Researcher: The target is a VOC family protein from Actinomycetes, possibly just one domain of it. Its sequence: MMTVSVRYIVDDARVAAAFYRDHLGFRVRMEAGAGFAMLDRDDLRLLLNAPGAGGAGQGDGRRPPEPGGWNRIQLEVDDVAAARARLAEAGVELRSPVLHGNAGSQVLVADPSGNLVELFERATT

The starting design is an 87-residue minibinder: GLYVELAAKLGLDFDPEMAFLVLEKPLKAVPPEEFREQFRKFKEAVKNDDEKRLEELAKEFGYNKKQLAAMYFLLKNYPDTTLVVAN

Computed backbone of the complex, before any changes:
């Protein structure tokens, strides 16, 4: 199985790794202090990278990289409304209500650095 | 020491991501408890700058020069690093 990696710029990799581990079902494979963490979930490898850490932390050589934006990983869940309620109770920042479309329903949440994660429930038909 | 310094100078320009990718094979080669013990022993040897001990550990555990250099880099520059085995 080929590993697919996504890199998220985060303020603190240790804090971010705990968030993904505790709330979104990721396993932490490696942490290097606050600078870098490598996590996986199914076939997704999530790289959590602080600005300034390693080559990837240098950005384009002119501006440091920043967290945020609208691009996000999508995690499929069985019941997005239940997941939203659970995350709200845990203090996770919610960025949308449950949004309904033909393909299914989604919720946006934010990690501690303001990066988005999309939770998605497929339509049953 | 000289051996560890030479391994580092052989163009092994690591960052934490590269060091972990190099160490992924040793991580998967043994049970998690055994890897945690290897890691603990390397950590102690790096903390003490014990070049002879580092070479002995690498031979004992089957680490090649690149893997030893990655371990040294990681533990020297990020001493609070943890490696968590897959569940």

What is the site like?

Modeller: It is mostly strand, with adjoining loops and a little helix, and it mixes charged and nonpolar side chains. All structures and outcomes here are computed, not measured. Each candidate is compared with the template, the best design so far.

Researcher: The starting design has no reliable pose, so its loop residue V84 has no contacts to go by. What does V84→Y do?

Modeller: Computed binding goes up, and this becomes the template. Y84 lies against the target's V28, R29 and E31, with a hydrogen bond to E31 and a backbone-to-backbone one with R29. Tyrosine's broad ring and hydroxyl probably help anchor the loop along that strand.

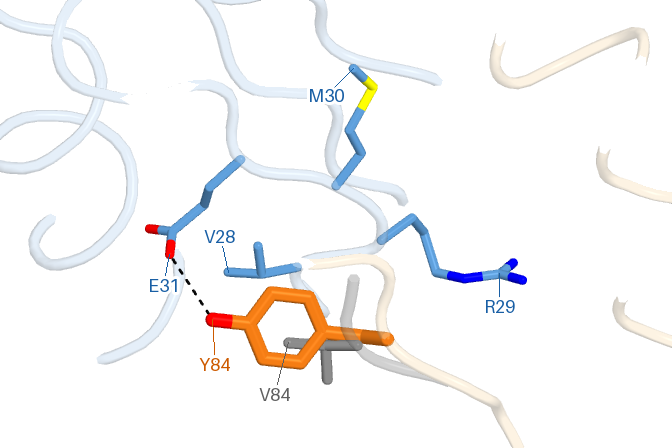
V84→Y beside target V28, R29, M30 and E31, with the old side chain gray, the new one orange and target residues blue. Each close-up shows one of several predicted models, with close polar atoms joined by dashes; the discussion ignores those that don't recur across predictions.

Researcher: What about E17→Q/L21→M/D80→K? In the binder's second helix, E17 forms a salt bridge with target R7 and rests on F36 and L47, while L21 grazes target R45. Loop residue D80 pairs with target R14.

Modeller: It underperforms badly in silico, with no dependable pose. Removing two acids that pair with arginines is a plausible cause, but the three mutations cannot be separated.

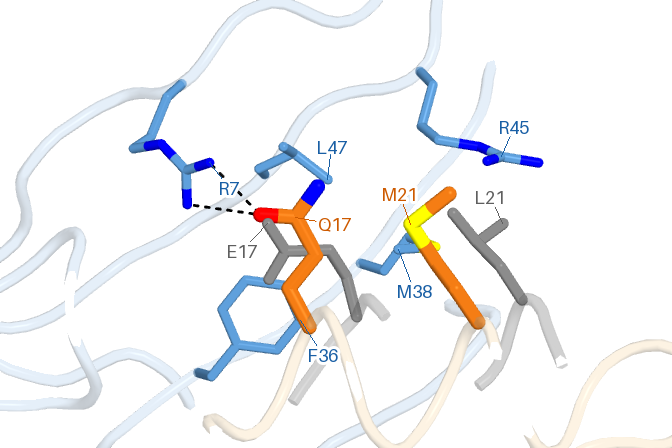
E17→Q and L21→M with target R7, F36, M38, R45 and L47.

Researcher: And D80→V alone, at that salt bridge to target R14?

Modeller: Computed binding goes down, and the pose becomes uncertain. Valine cannot offset a nearby positive charge, which may be why aspartate suits this loop better.

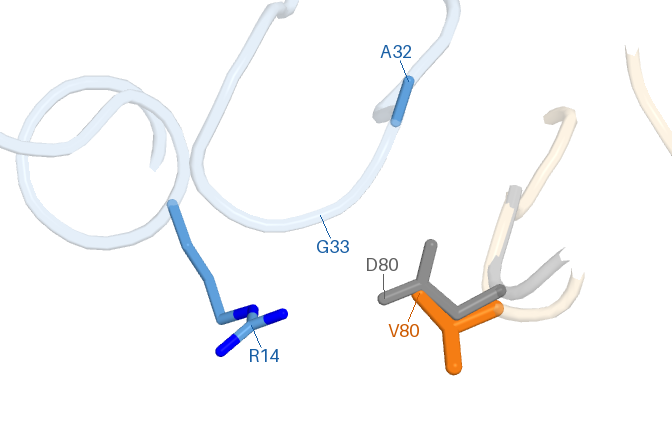
D80→V with target R14, A32 and G33.

Researcher: How does L21→I fare, where the leucine only brushes target R45?

Modeller: Computed binding is about level, so the template stays. Isoleucine makes the same faint contact, as one might expect from a similar side chain at the edge of an interface.

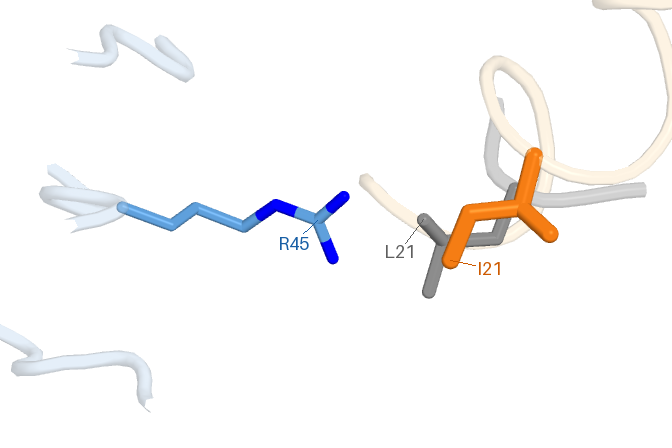
L21→I near target R45.

Researcher: F20, on the same helix, sits against target R29, M30 and M38. What happens with F20→R?

Modeller: The candidate underperforms in silico and has no trustworthy pose. Two methionines and an arginine's aliphatic stem likely suit a flat nonpolar ring, whereas R20 would bring positive charge close to target R29.

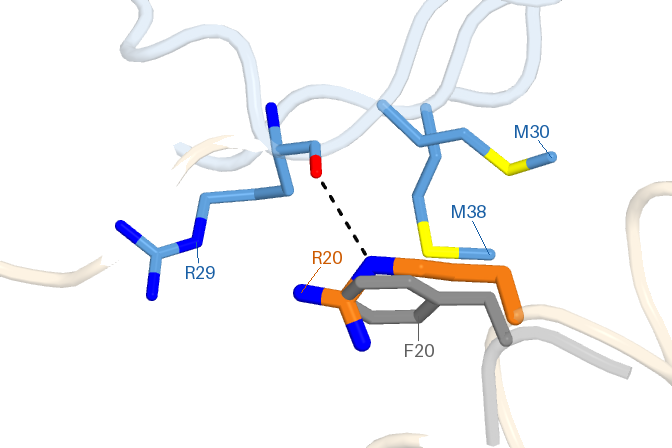
F20→R with target R29, M30 and M38.

Researcher: Take L21→E/L83→E. L21 has its light contact with target R45, and loop residue L83 leans on target M30.

Modeller: Down goes computed binding, and the binder cannot be placed with confidence. A carboxylate is probably a poor substitute for leucine against methionine, though either mutation could be responsible.

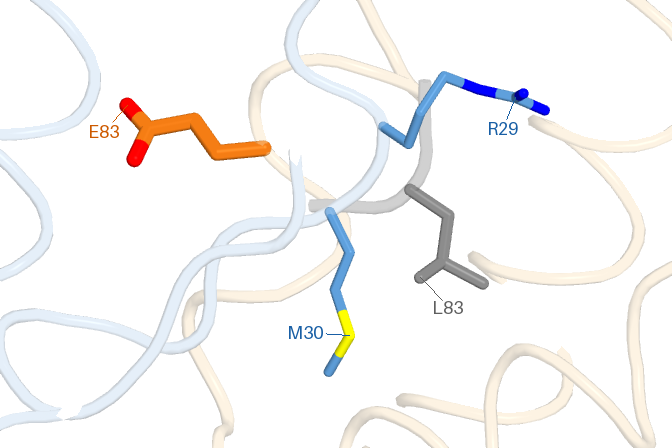
L83→E, laid onto the earlier design's pose, with target R29 and M30.

Researcher: Loop residue Y78 rests on target A32. What does Y78→W give?

Modeller: It outperforms the template in silico and replaces it. W78 spreads over target A32, G35, F36, A53 and G54. Glycines and alanines leave backbone exposed, which a larger ring can plausibly cover. Elsewhere, binder D15 and P16 gain contacts with target A56 and M30 respectively, and binder N87 hydrogen-bonds through its backbone to target R27.

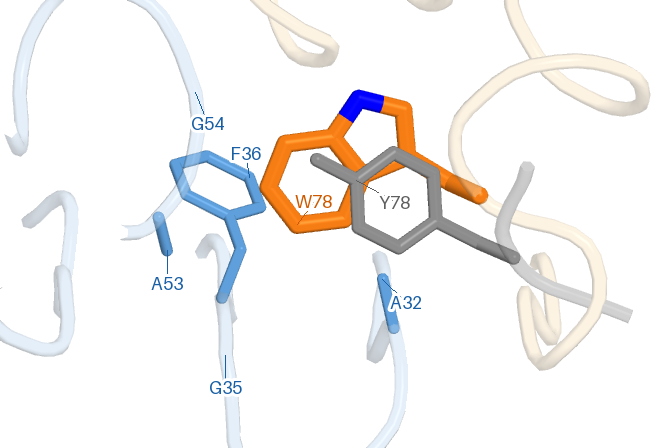
Y78→W with target A32, G35, F36, A53 and G54.

Researcher: What of E17→R/L74→F? E17 pairs with target R7 and touches F36 and L47, and L74, in the fifth helix, contacts target M30.

Modeller: Computed binding falls steeply, leaving no reliable pose. R17 could repel target R7, and phenylalanine could crowd M30, but this candidate cannot apportion the loss.

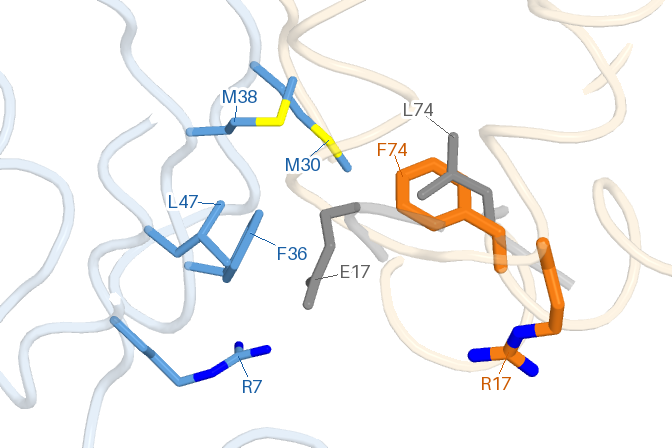
E17→R and L74→F, laid onto the earlier design's pose, with target R7, M30, F36, M38 and L47.

Researcher: Loop residue T82 hydrogen-bonds to target E31, backbone to backbone. How about T82→I?

Modeller: Computed binding holds roughly steady, and the mutation is not kept. I82 makes the same bond, which uses no side-chain atoms and so presumably accommodates either branched residue.

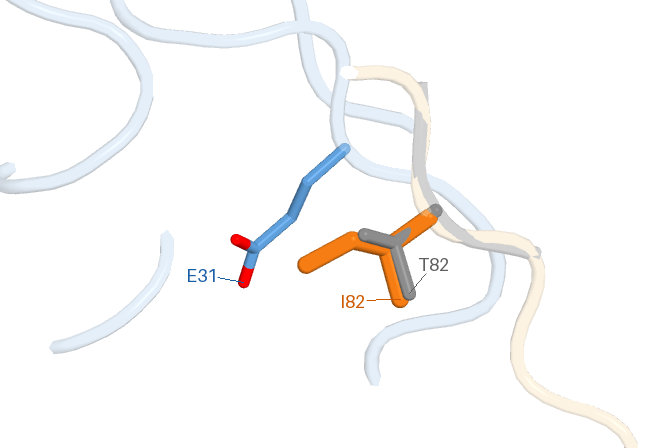
T82→I beside target E31.

Researcher: And L21→Y/T82→I/V85→P together? L21 skims target R45, T82 has that backbone bond to target E31, and loop residue V85 has no lasting contact.

Modeller: Computed binding rises, and all three enter the template. Y21 settles on target M38, I82 keeps the backbone bond, and P85 lightly touches target R27 and R29. Binder E17 loses contact with target L47, and binder N87 loses its bond to R27. Since T82→I alone changes little, the gain may come from the ring meeting methionine or from proline stiffening the loop, but neither is isolated.

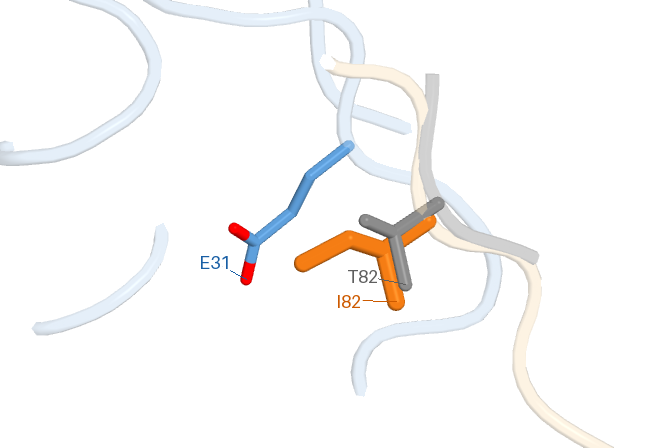
T82→I with target E31.

Researcher: Consider F20→Q/D80→Q. F20 lies on target R29, M30 and M38, while D80 now only grazes target R14, E31 and G33.

Modeller: This underperforms by a wide margin in silico, and no firm pose emerges. Glutamine supplies neither the ring nor the negative charge. Both positions also suffer from single mutations, so both may contribute.

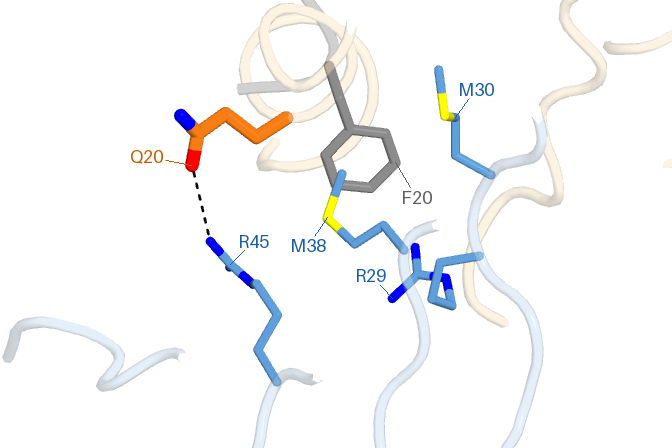
F20→Q with target R29, M30, M38 and R45.

Researcher: The binder's F14, in a loop, just reaches target G54 and G55. What comes of F14→V?

Modeller: Computed binding hardly moves, so F14 stays. V14 forms a backbone-to-backbone hydrogen bond with target G55. The ring seems to add little, and the new bond brings no evident net gain.

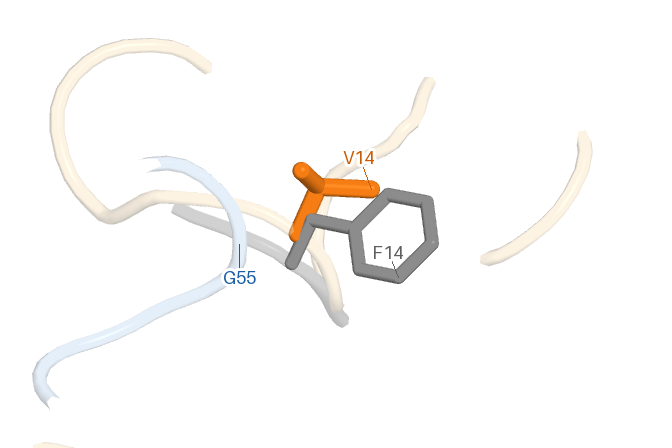
F14→V beside target G55.

Researcher: Its neighbour D15 nestles against target G55 and A56 and hydrogen-bonds to their backbone. What about D15→A?

Modeller: In silico, it underperforms. A15 makes no persistent contact, and binder Y84 also loses its hydrogen bond to target E31. Aspartate can accept hydrogen bonds from exposed backbone amides and a methyl group cannot, which likely explains the decline.

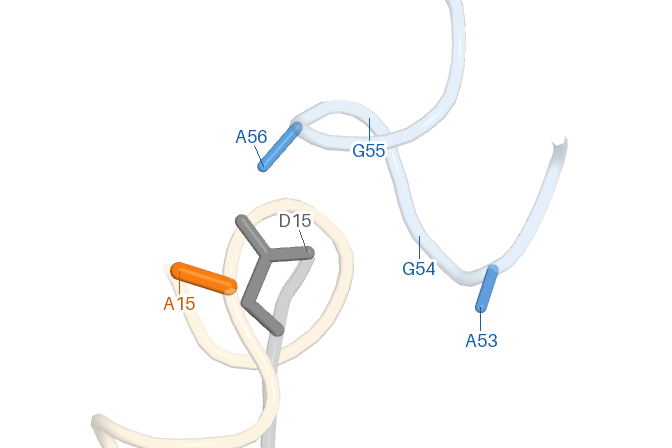
D15→A with target A53, G54, G55 and A56.

Researcher: Y21 rests on target M38. How does Y21→W compare?

Modeller: Computed binding drops sharply. W21 touches target M38 and R45, and binder D80 regains its salt bridge with target R14. However, binder D15 loses its hydrogen bonds to target G55 and A56, along with its packing on G55. The bulkier ring may shift the binder enough to undo that attachment.

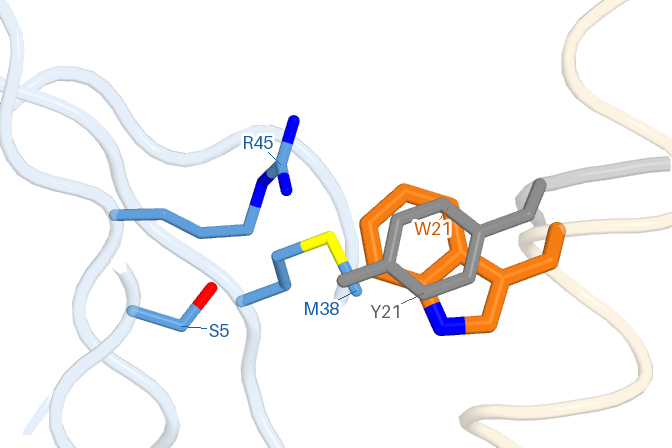
Y21→W with target S5, M38 and R45.

Researcher: And E17→R by itself, where E17 pairs with target R7 and lies on F36?

Modeller: It underperforms heavily in silico. R17 contacts target F36, M38 and L47, but puts positive charge next to R7. Binder D15 now pairs with R7 and gives up its bonds to target G55 and A56. The charge reversal apparently costs both the original salt bridge and D15's hold on the backbone.

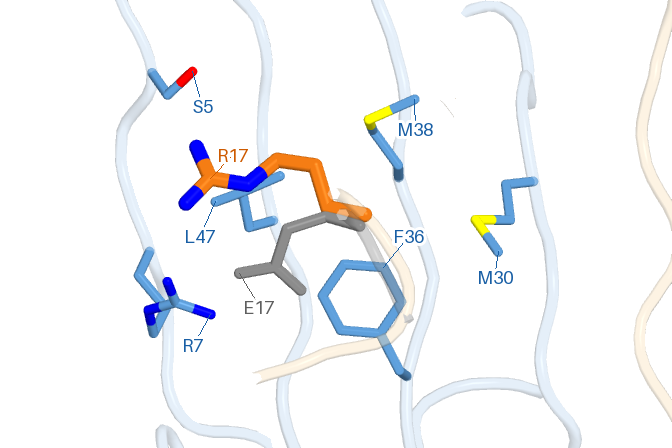
E17→R with target S5, R7, M30, F36, M38 and L47.

Researcher: What does D80→F do, given D80's glancing contacts with target R14, E31 and G33?

Modeller: There is a large fall in computed binding, and the pose is no longer dependable. Such faint contacts do not explain that. A small acid may suit the vicinity of target R14 even without a steady salt bridge, or it may support the binder loop's shape.

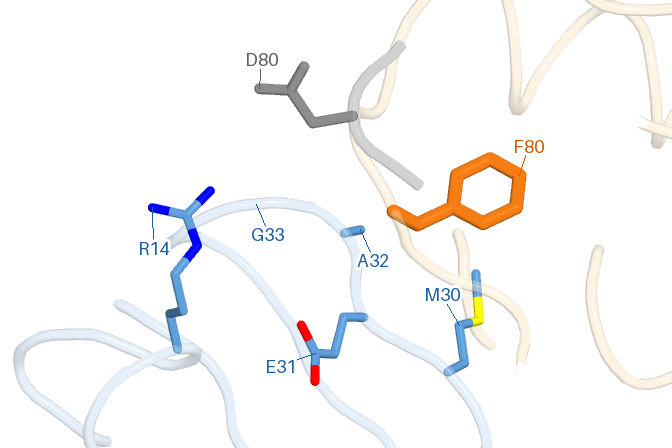
D80→F, laid onto the earlier design's pose, with target R14, M30, E31, A32 and G33.

Researcher: How about F20→I, again where the ring meets target R29, M30 and M38?

Modeller: Computed binding declines. I20 keeps both methionine contacts but loses R29. Being nonpolar seems insufficient here, and the ring's breadth probably matters too.

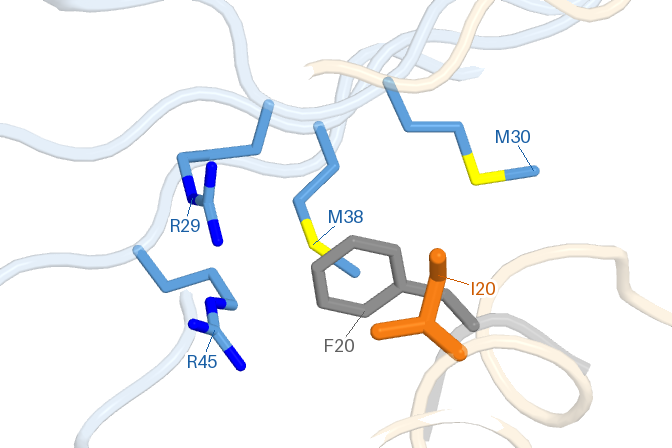
F20→I with target R29, M30, M38 and R45.

Researcher: What about L27→M/A86→E? Binder L27, in the second helix, brushes target R29, and loop residue A86 hydrogen-bonds through its backbone to target R27.

Modeller: This candidate outperforms in silico and becomes the template. Neither new residue keeps a steady contact, but binder N87 regains its backbone bond to target R27 and adds a hydrogen bond to the backbone of V28. The binder's tail may sit better along the strand, though the effect looks indirect and neither mutation can be credited alone.

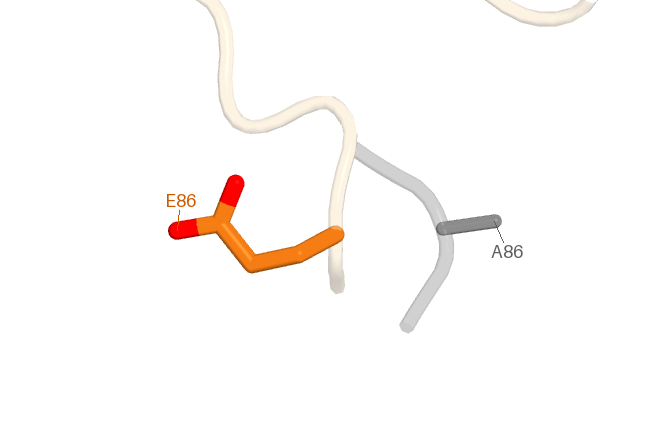
A86→E, with the old binder laid onto the new pose and no target residue close enough to be drawn.

Researcher: Which design is best overall?

Modeller: That last one, carrying L21→Y/L27→M/Y78→W/T82→I/V84→Y/V85→P/A86→E. Its computed binding is far above the starting design's, and its interface is predicted with confidence. Its sequence: GLYVELAAKLGLDFDPEMAFYVLEKPMKAVPPEEFREQFRKFKEAVKNDDEKRLEELAKEFGYNKKQLAAMYFLLKNWPDTILYPEN

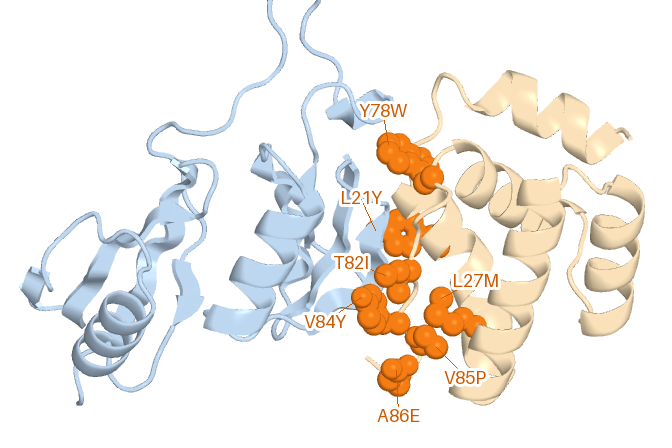
The whole final complex, with the target pale blue, the binder pale orange and side chains that differ from the start as orange spheres.

Researcher: So what does this target want from a binder?

Modeller: The predictions favor nonpolar cover for the target's methionines. Binder F20 spans M30 and M38, with P16, L74 and L83 around M30 and Y21 on M38, although only F20's contribution to that cover is shown in isolation. They also favor tryptophan at binder position 78, over the target's small A32, G35 and A53.

Polar contacts frame that patch. Binder E17 supplies an acid for target R7, and D15 accepts hydrogen bonds from the backbone of target G55 and A56. The binder's tail follows the target strand from R27 to E31 through I82, Y84 and N87, with tyrosine at 84 adding both packing and a hydrogen bond. Aspartate is preferred at binder position 80, despite its weak contacts.

On the binder, the predictions argue against positive charge at 17, replacing the ring at 20, tryptophan at 21, and removing the aspartate at 15 or 80. Positions 14 and 82 tolerate the branched nonpolar residues tried. Added contacts appear to be a poor trade when they pull D15 off the target's backbone.